# Fitting a nanobody to a DUF3263 protein

A histidine sits at the end of a helix in the DUF3263 domain-containing protein from Microbacterium, offering a ring that can both pack and form hydrogen bonds. Here we mutate a nanobody (VHH) modelled against the surface around it. Every structure and outcome below is computed, and none has been measured in an experiment.

Target sequence: MSTVGTGELLDFERAWPRHSGAKEVAIRAHGLTPARYYVLLRRAAVSHEGQAHDAVTAHRIIRLRRS

Starting nanobody: QVQLQESGGGLEQPGGSLRLSCATSGVDGSIVGSGWYRQAPGKQRELVATFRGWTRIDYADFVEGRFTISRDNAKNTVYLQMNGLRPEDTAVYYCHAEIVLPTKVRPLDYWGQGTQVTVSS

Co-folded model of the target and the binder:
Amino acid sequence: MSTVGTGELLDFERAWPRHSGAKEVAIRAHGLTPARYYVLLRRAAVSHEGQAHDAVTAHRIIRLRRS
Amino acid sequence: QVQLQESGGGLEQPGGSLRLSCATSGVDGSIVGSGWYRQAPGKQRELVATFRGWTRIDYADFVEGRFTISRDNAKNTVYLQMNGLRPEDTAVYYCHAEIVLPTKVRPLDYWGQGTQVTVSS
């Protein structure tokens, strides 16, 4: 995944914040498995590029790791 | 409801250029594919250029580097820059979008009404 995909990942997560069957269909149609999507999403959320693009969504993703 | 609106077609001379635009509105879902097809009189509709997923771009062989697809995801708009136009590029050009809706288990295809491109012989 290129750095061009960071903004797209965050935009997608902003529009589809909850996991669902339809979200999985969309993720797979974009060419990723759900597992790979969430790995890349977390990488996007912690990156400078991702936080500059959408800090609110990025910080929400980071917080969801806490138990 | 999903609507696709093409613009930018017209009449050109061989070697000329045109830029097609397609704005997609009414999307409640994710656009997972978008691009351009064309249909000349008496022929089947054929792929010209399309985004497939987040990073893949497919071009038909006849494009031969003359056309470039691009997009503005913030505006849900896809563009086709057409350079080096030839008479055989004369066709109706259709915008296409493949969209996953929240209520459906598979992507659905949406088409614009088409824009005429005519290249004089």

Numbering runs sequentially along each chain, with no antibody scheme. In the starting model, that histidine, the target's His30, meets Ser30 and Val32 from the nanobody's CDR1 loop and Trp54 from CDR2. Val100 in CDR3 rests on the target's Val25 and Ala26, while framework residues Arg71 and Asn73 engage the target's Glu8.

A script picks the mutations, always in the nanobody. Each trial is built on and compared with the parent sequence, meaning the best design so far.

## CDR1 and CDR2 around the histidine

The first trial is V32L+P107V. Val32 lies against the target's Ala29 and His30, and Pro107 in CDR3 grazes its Val25 and Ala29. Predicted affinity decreases sharply, and the model cannot place the nanobody with confidence. Leucine may be too long for valine's spot, though losing proline's stiffness could also matter.

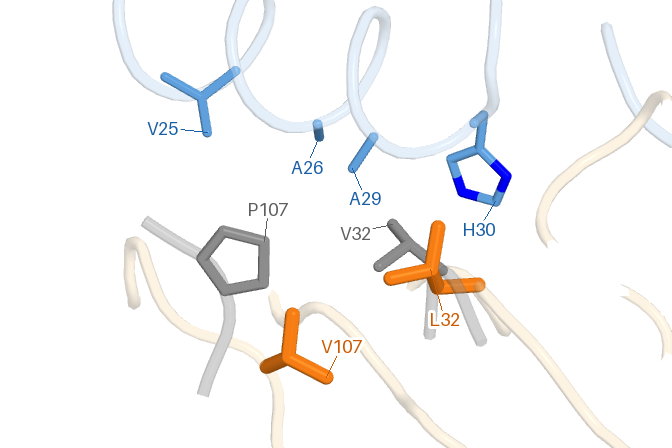
V32L+P107V beside target Val25, Ala26, Ala29 and His30, with old side chains in gray, new ones in orange and target residues in blue. These views use one predicted model apiece and draw its polar contacts as dashes; a bond that most other predictions lack is treated as absent in the text.

V32Y changes only the valine that meets the target's Ala29 and His30. The variant is far inferior by the score and has no reliable binding pose. A small side chain lying against a helix probably leaves little room for an aromatic ring.

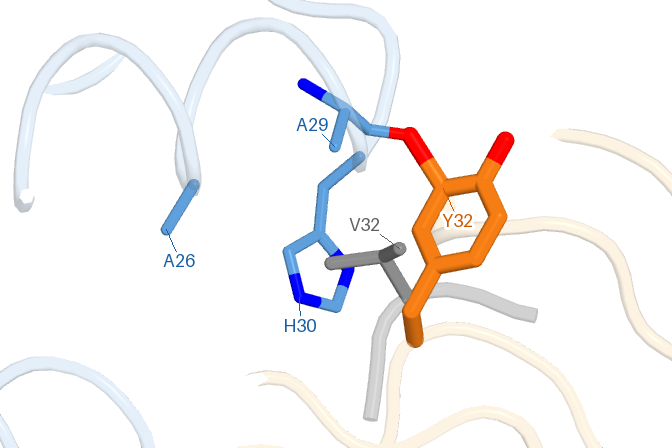
V32Y with target Ala26, Ala29 and His30.

G29L+G53I replaces two glycines: Gly29 in CDR1 brushes the target's Trp16, and Gly53 in CDR2 skims its Ala29 and His30. The predicted effect is strongly negative, with no dependable pose. Glycine permits tight turns and close approaches, and either loop might need that freedom.

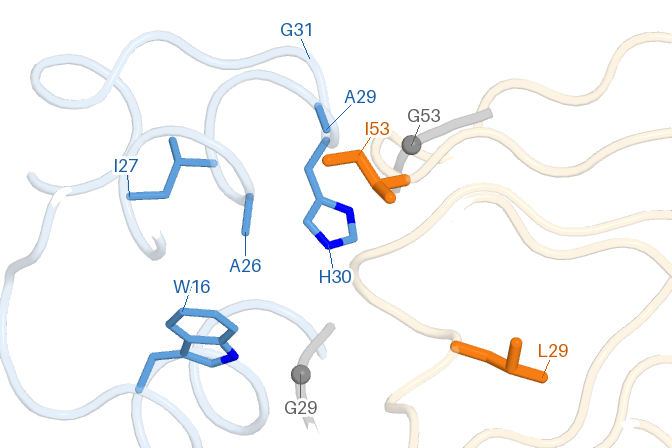
G53I+G29L laid onto the parent's pose, near target Trp16, Ala29 and His30.

G29N+T55I again changes the glycine near the target's Trp16, along with Thr55 in CDR2, which only just reaches the target's Met1. This pair underperforms in silico, and its placement is uncertain. Such faint original contacts explain little, so altered loop shape is one possibility.

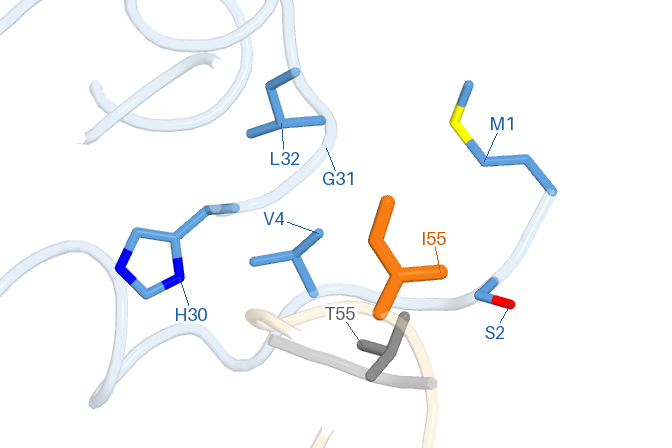
T55I near target Met1, Ser2, Val4 and Leu32.

G29R+W54M combines the same glycine with a much more involved residue. Trp54 packs against the target's Glu8, Leu9, Phe12, His30, Leu32 and Tyr37, and hydrogen-bonds to that His30. Predicted affinity falls steeply, and no convincing complex forms. Methionine lacks tryptophan's broad face and ring NH, although Arg29 may share the blame.

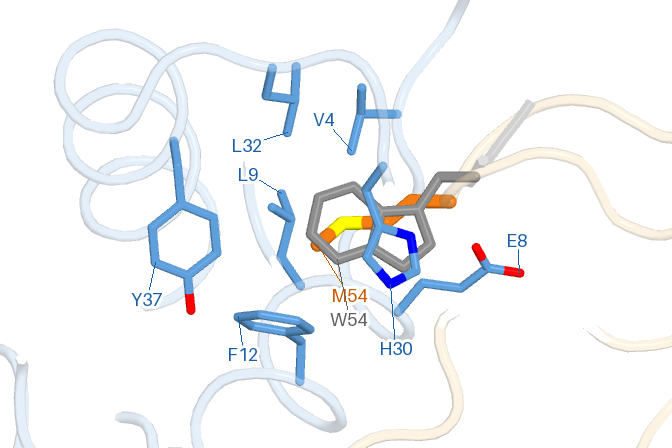
W54M among target Glu8, Leu9, Phe12, His30, Leu32 and Tyr37.

In V32H+L101E, the valine on the target's Ala29 and His30 changes together with Leu101, a CDR3 residue in light contact with the target's Trp16 and Ala22. The design underperforms badly in silico and finds no trustworthy pose. Histidine may crowd the helix as tyrosine seemed to, and glutamate brings charge to a nonpolar neighborhood.

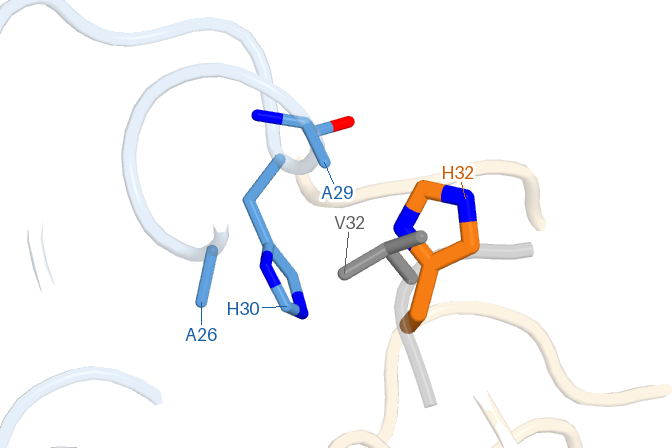
V32H facing target Ala26, Ala29 and His30.

V32H+W54L alters both the valine and the tryptophan that flank the target's His30. The result is much inferior by the score, and the docking is again unreliable. Leucine keeps the hydrophobic character at position 54 but probably covers too little surface, an effect that cannot be separated from that of His32.

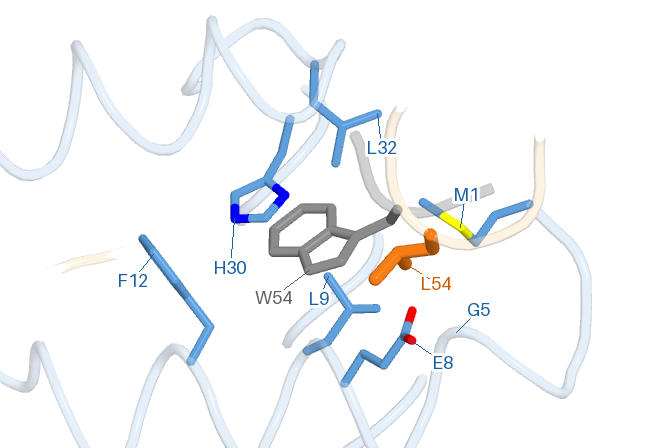
W54L laid onto the parent's pose, near target Glu8, Leu9, Phe12, His30 and Leu32.

S30H stands alone. The nanobody's Ser30 nestles against the target's Phe12 and Trp16 and hydrogen-bonds to the target's His30. The predicted effect is large and negative, leaving no confident placement. Serine likely suits this spot because it supplies a hydroxyl while taking up very little space among the rings.

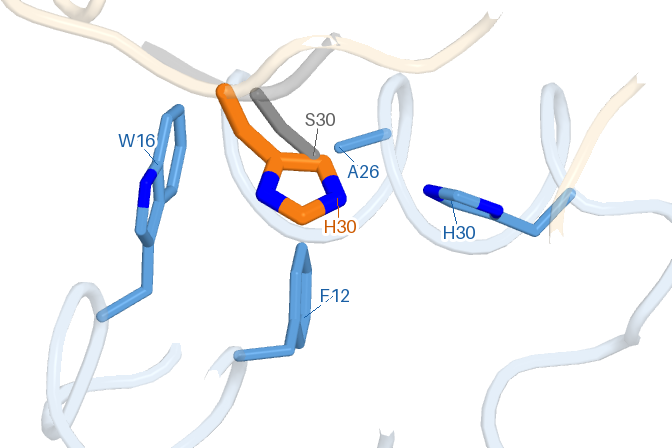
S30H among target Phe12, Trp16, Ala26 and His30.

V32L+W54Y returns to the valine on the target's Ala29 and His30 and the tryptophan in the neighboring hydrophobic patch. Predicted affinity decreases greatly, and the model settles on no firm pose. Keeping an aromatic ring at position 54 is not enough in this pairing, but Leu32 prevents a fair test of tyrosine.

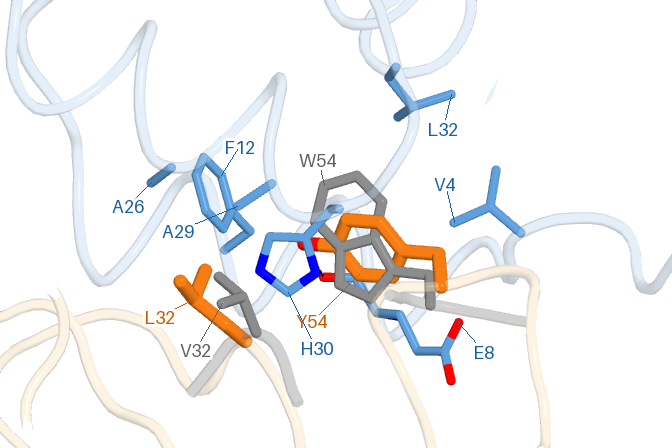
W54Y+V32L with target Glu8, Phe12, Ala29, His30 and Leu32.

## CDR3 and its neighbors along the helix

V105Y changes a CDR3 valine that only brushes the target's Val25. It outperforms the parent sequence in silico and takes its place. Tyr105 packs against the target's Gly21, whose lack of a side chain plausibly lets a flat ring lie close to the backbone.

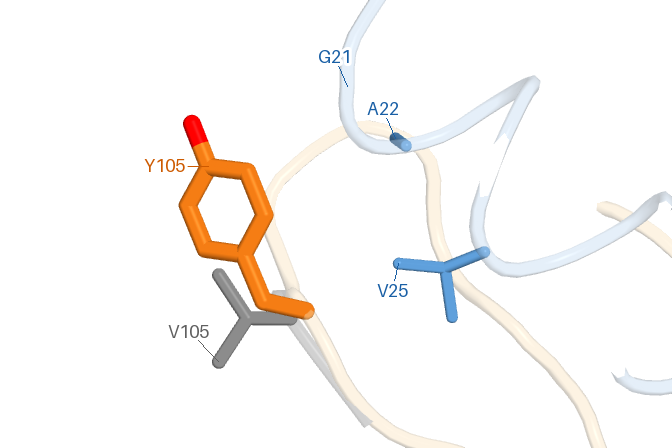
V105Y near target Gly21, Ala22 and Val25.

L101P+P102K shifts a proline one step along CDR3 and adds a lysine. Both old residues make only glancing contact with the target's Trp16 and Ala22. Predicted affinity increases, and both mutations join the parent sequence.

Pro101 remains peripheral, while Lys102 packs on the target's Trp16 and hydrogen-bonds to the backbone of its Ala15. Lysine suits such a site, with a hydrocarbon stretch to lay on a ring and an amine to offer a carbonyl. That is a likely source of the gain, though Pro101 may help by shaping the loop.

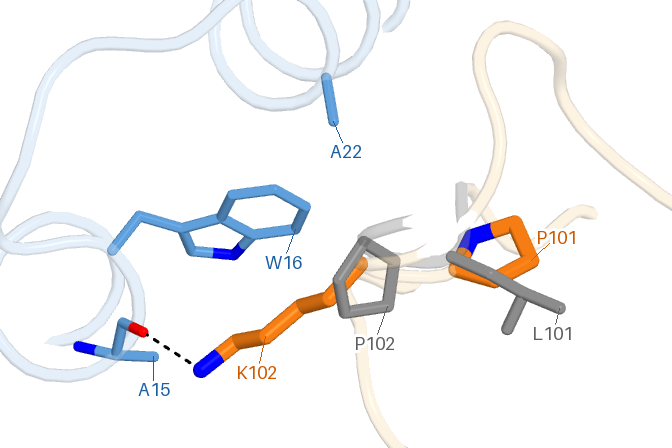
P102K+L101P beside target Ala15, Trp16 and Ala22.

P101V+R106L swaps the new proline, lightly touching the target's Trp16 and Ala22, and an arginine that grazes its Val25. The variant is inferior by the score. Both replacements keep the same faint contacts, so the interface offers no clear explanation.

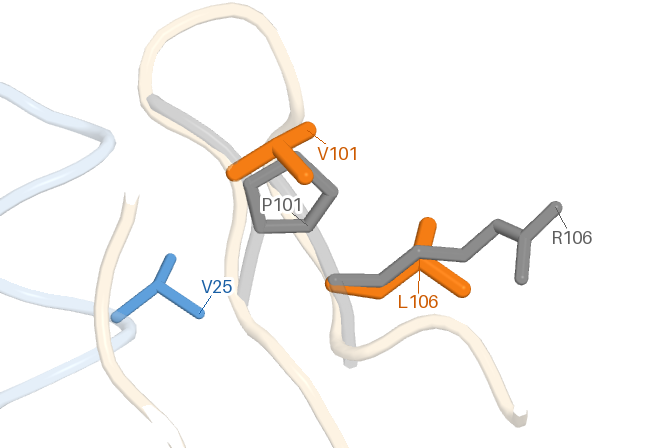
P101V+R106L with target Val25.

V32L+Y105A lengthens the side chain on the target's Ala29 and His30 and removes the ring from its Gly21. The variant underperforms heavily in silico, without a credible pose. Lost tyrosine packing may contribute, but Leu32 is the recurring suspect.

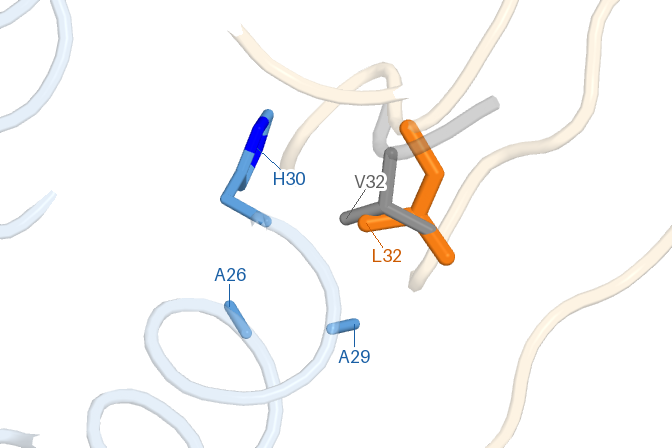
V32L next to target Ala26, Ala29 and His30.

I31V+P101Q trims Ile31 in CDR1, which skims the target's His30, and replaces the proline near its Trp16 and Ala22. The predicted effect is negative. Both positions stay marginal, and Tyr105 even gains packing on the target's Ala22. The contacts do not account for the drop, though a less rigid CDR3 might.

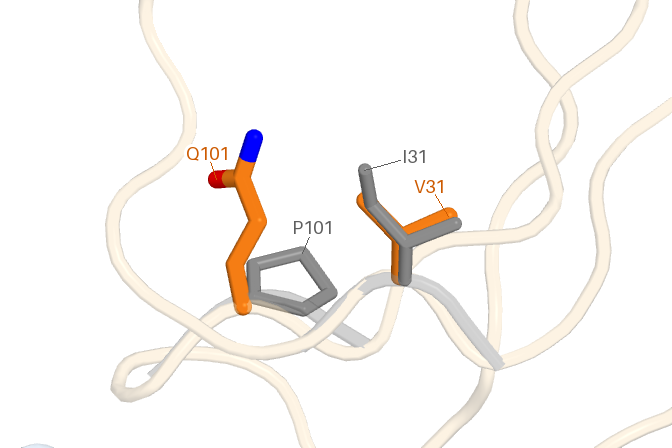
P101Q+I31V, with no target residue close enough to be drawn.

E98Q+Y105G neutralizes a CDR3 glutamate with no lasting target contact and strips away the tyrosine resting on the target's Gly21. The pair is superior by the score and becomes the parent sequence.

Gln98 still makes no steady contact, and Gly105 merely brushes the target's Ala22 and Val25, so contacts do not explain the gain. Removing a charge or freeing the loop could be responsible. Either way, the tyrosine's packing appears dispensable in this setting.

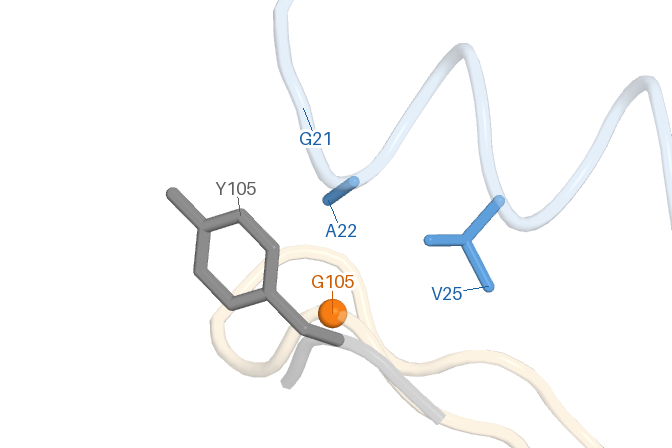
Y105G beside target Gly21, Ala22 and Val25.

V32L+G105V changes the valine on the target's Ala29 and His30 and the glycine near its Ala22 and Val25. Predicted affinity decreases drastically, and the pose becomes uncertain. The starting design docked with valine at position 105, so suspicion again falls mainly on Leu32.

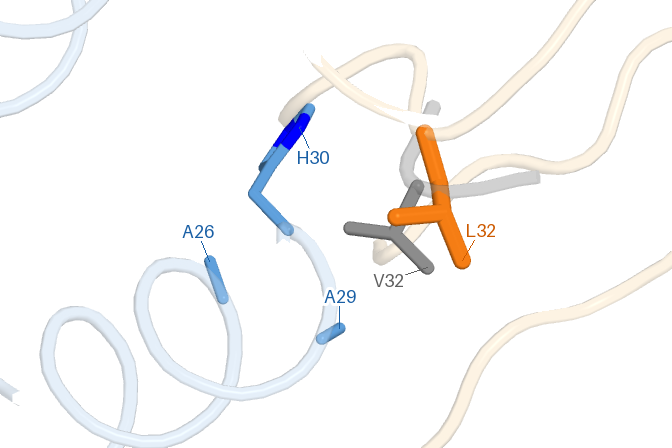
V32L against target Ala26, Ala29 and His30.

P101Y+G105P removes the proline near the target's Trp16 and Ala22 and installs one in place of the glycine near its Ala22 and Val25. The design underperforms in silico. Tyr101 only grazes the target's Trp16, and Pro105 makes no steady contact.

Elsewhere, the nanobody's Thr55 gains packing on the target's Leu32, but Ser30 loses its packing on the target's Trp16 and Val100 on its Val25. A reshaped CDR3 may be shifting the whole nanobody.

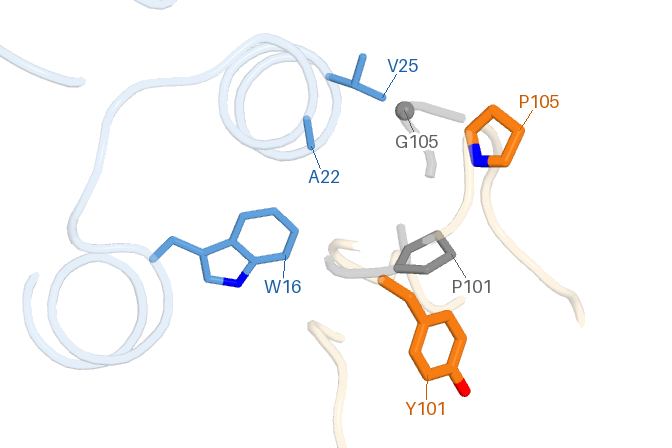
P101Y+G105P with target Trp16, Ala22 and Val25.

## The rim of the histidine site

I31F+G53S enlarges two fringe residues: Ile31 skims the target's His30, and Gly53 its Ala29 and His30. The predicted effect is strongly negative, so the parent sequence stays.

Phe31 makes a backbone hydrogen bond to the target's His30, and Ser53 packs on the same residue. However, Trp54 loses its backbone-to-backbone hydrogen bond with that histidine, and Asn73 loses its bond to the target's Glu8. The added bulk seems to buy new contacts by displacing established ones.

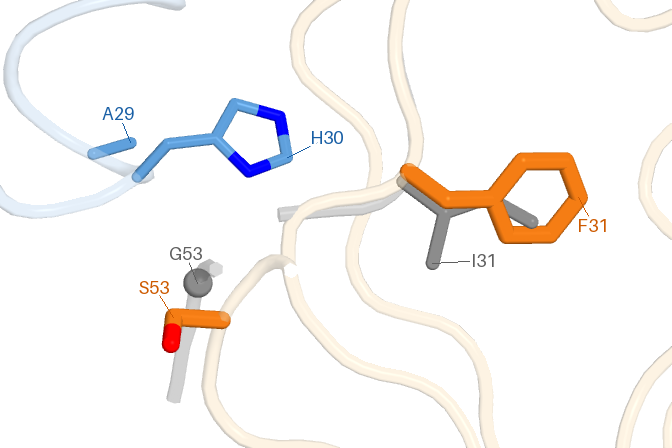
G53S+I31F beside target Ala29 and His30.

## The assembled interface

The best design overall comes from the E98Q+Y105G trial and differs from the start by E98Q+L101P+P102K+V105G, all in CDR3. It is far superior to the starting nanobody by the score, and its interface is predicted with confidence.

Final nanobody: QVQLQESGGGLEQPGGSLRLSCATSGVDGSIVGSGWYRQAPGKQRELVATFRGWTRIDYADFVEGRFTISRDNAKNTVYLQMNGLRPEDTAVYYCHAQIVPKTKGRPLDYWGQGTQVTVSS

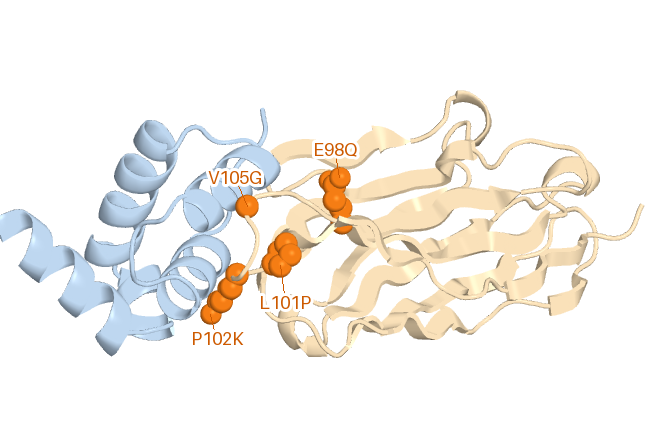
The final complex, with the target in pale blue, the nanobody in pale orange and side chains that differ from the start as orange spheres.

## What this target wants

The predictions favor a close fit around the target's His30. That means a small hydrogen-bonding serine at nanobody position 30, a compact valine at 32, and a broad tryptophan at 54 to cover the target's Val4, Glu8, Leu9, Phe12, Leu32 and Tyr37 while bonding to the histidine. The evidence is most direct for Ser30 and Val32, since Trp54 is never replaced alone.

Around this core, the favored model keeps Arg71's salt bridge and Asn73's hydrogen bond to the target's Glu8, Thr55 against its Ser2, and hydrophobic Val100 on its Val25 and Ala26. Arg71, Asn73 and Val100 go untested by mutation.

CDR3 is where the predicted gains arise. The preferred combination has long, amine-tipped Lys102 reaching the target's Trp16 and Ala15 backbone, accompanied by Pro101, Gln98 and Gly105. The predictions argue against larger side chains at nanobody positions 30 and 32. More tentatively, because those mutations come in pairs, they also disfavor shrinking Trp54 or replacing Gly29, Gly53 or Pro101.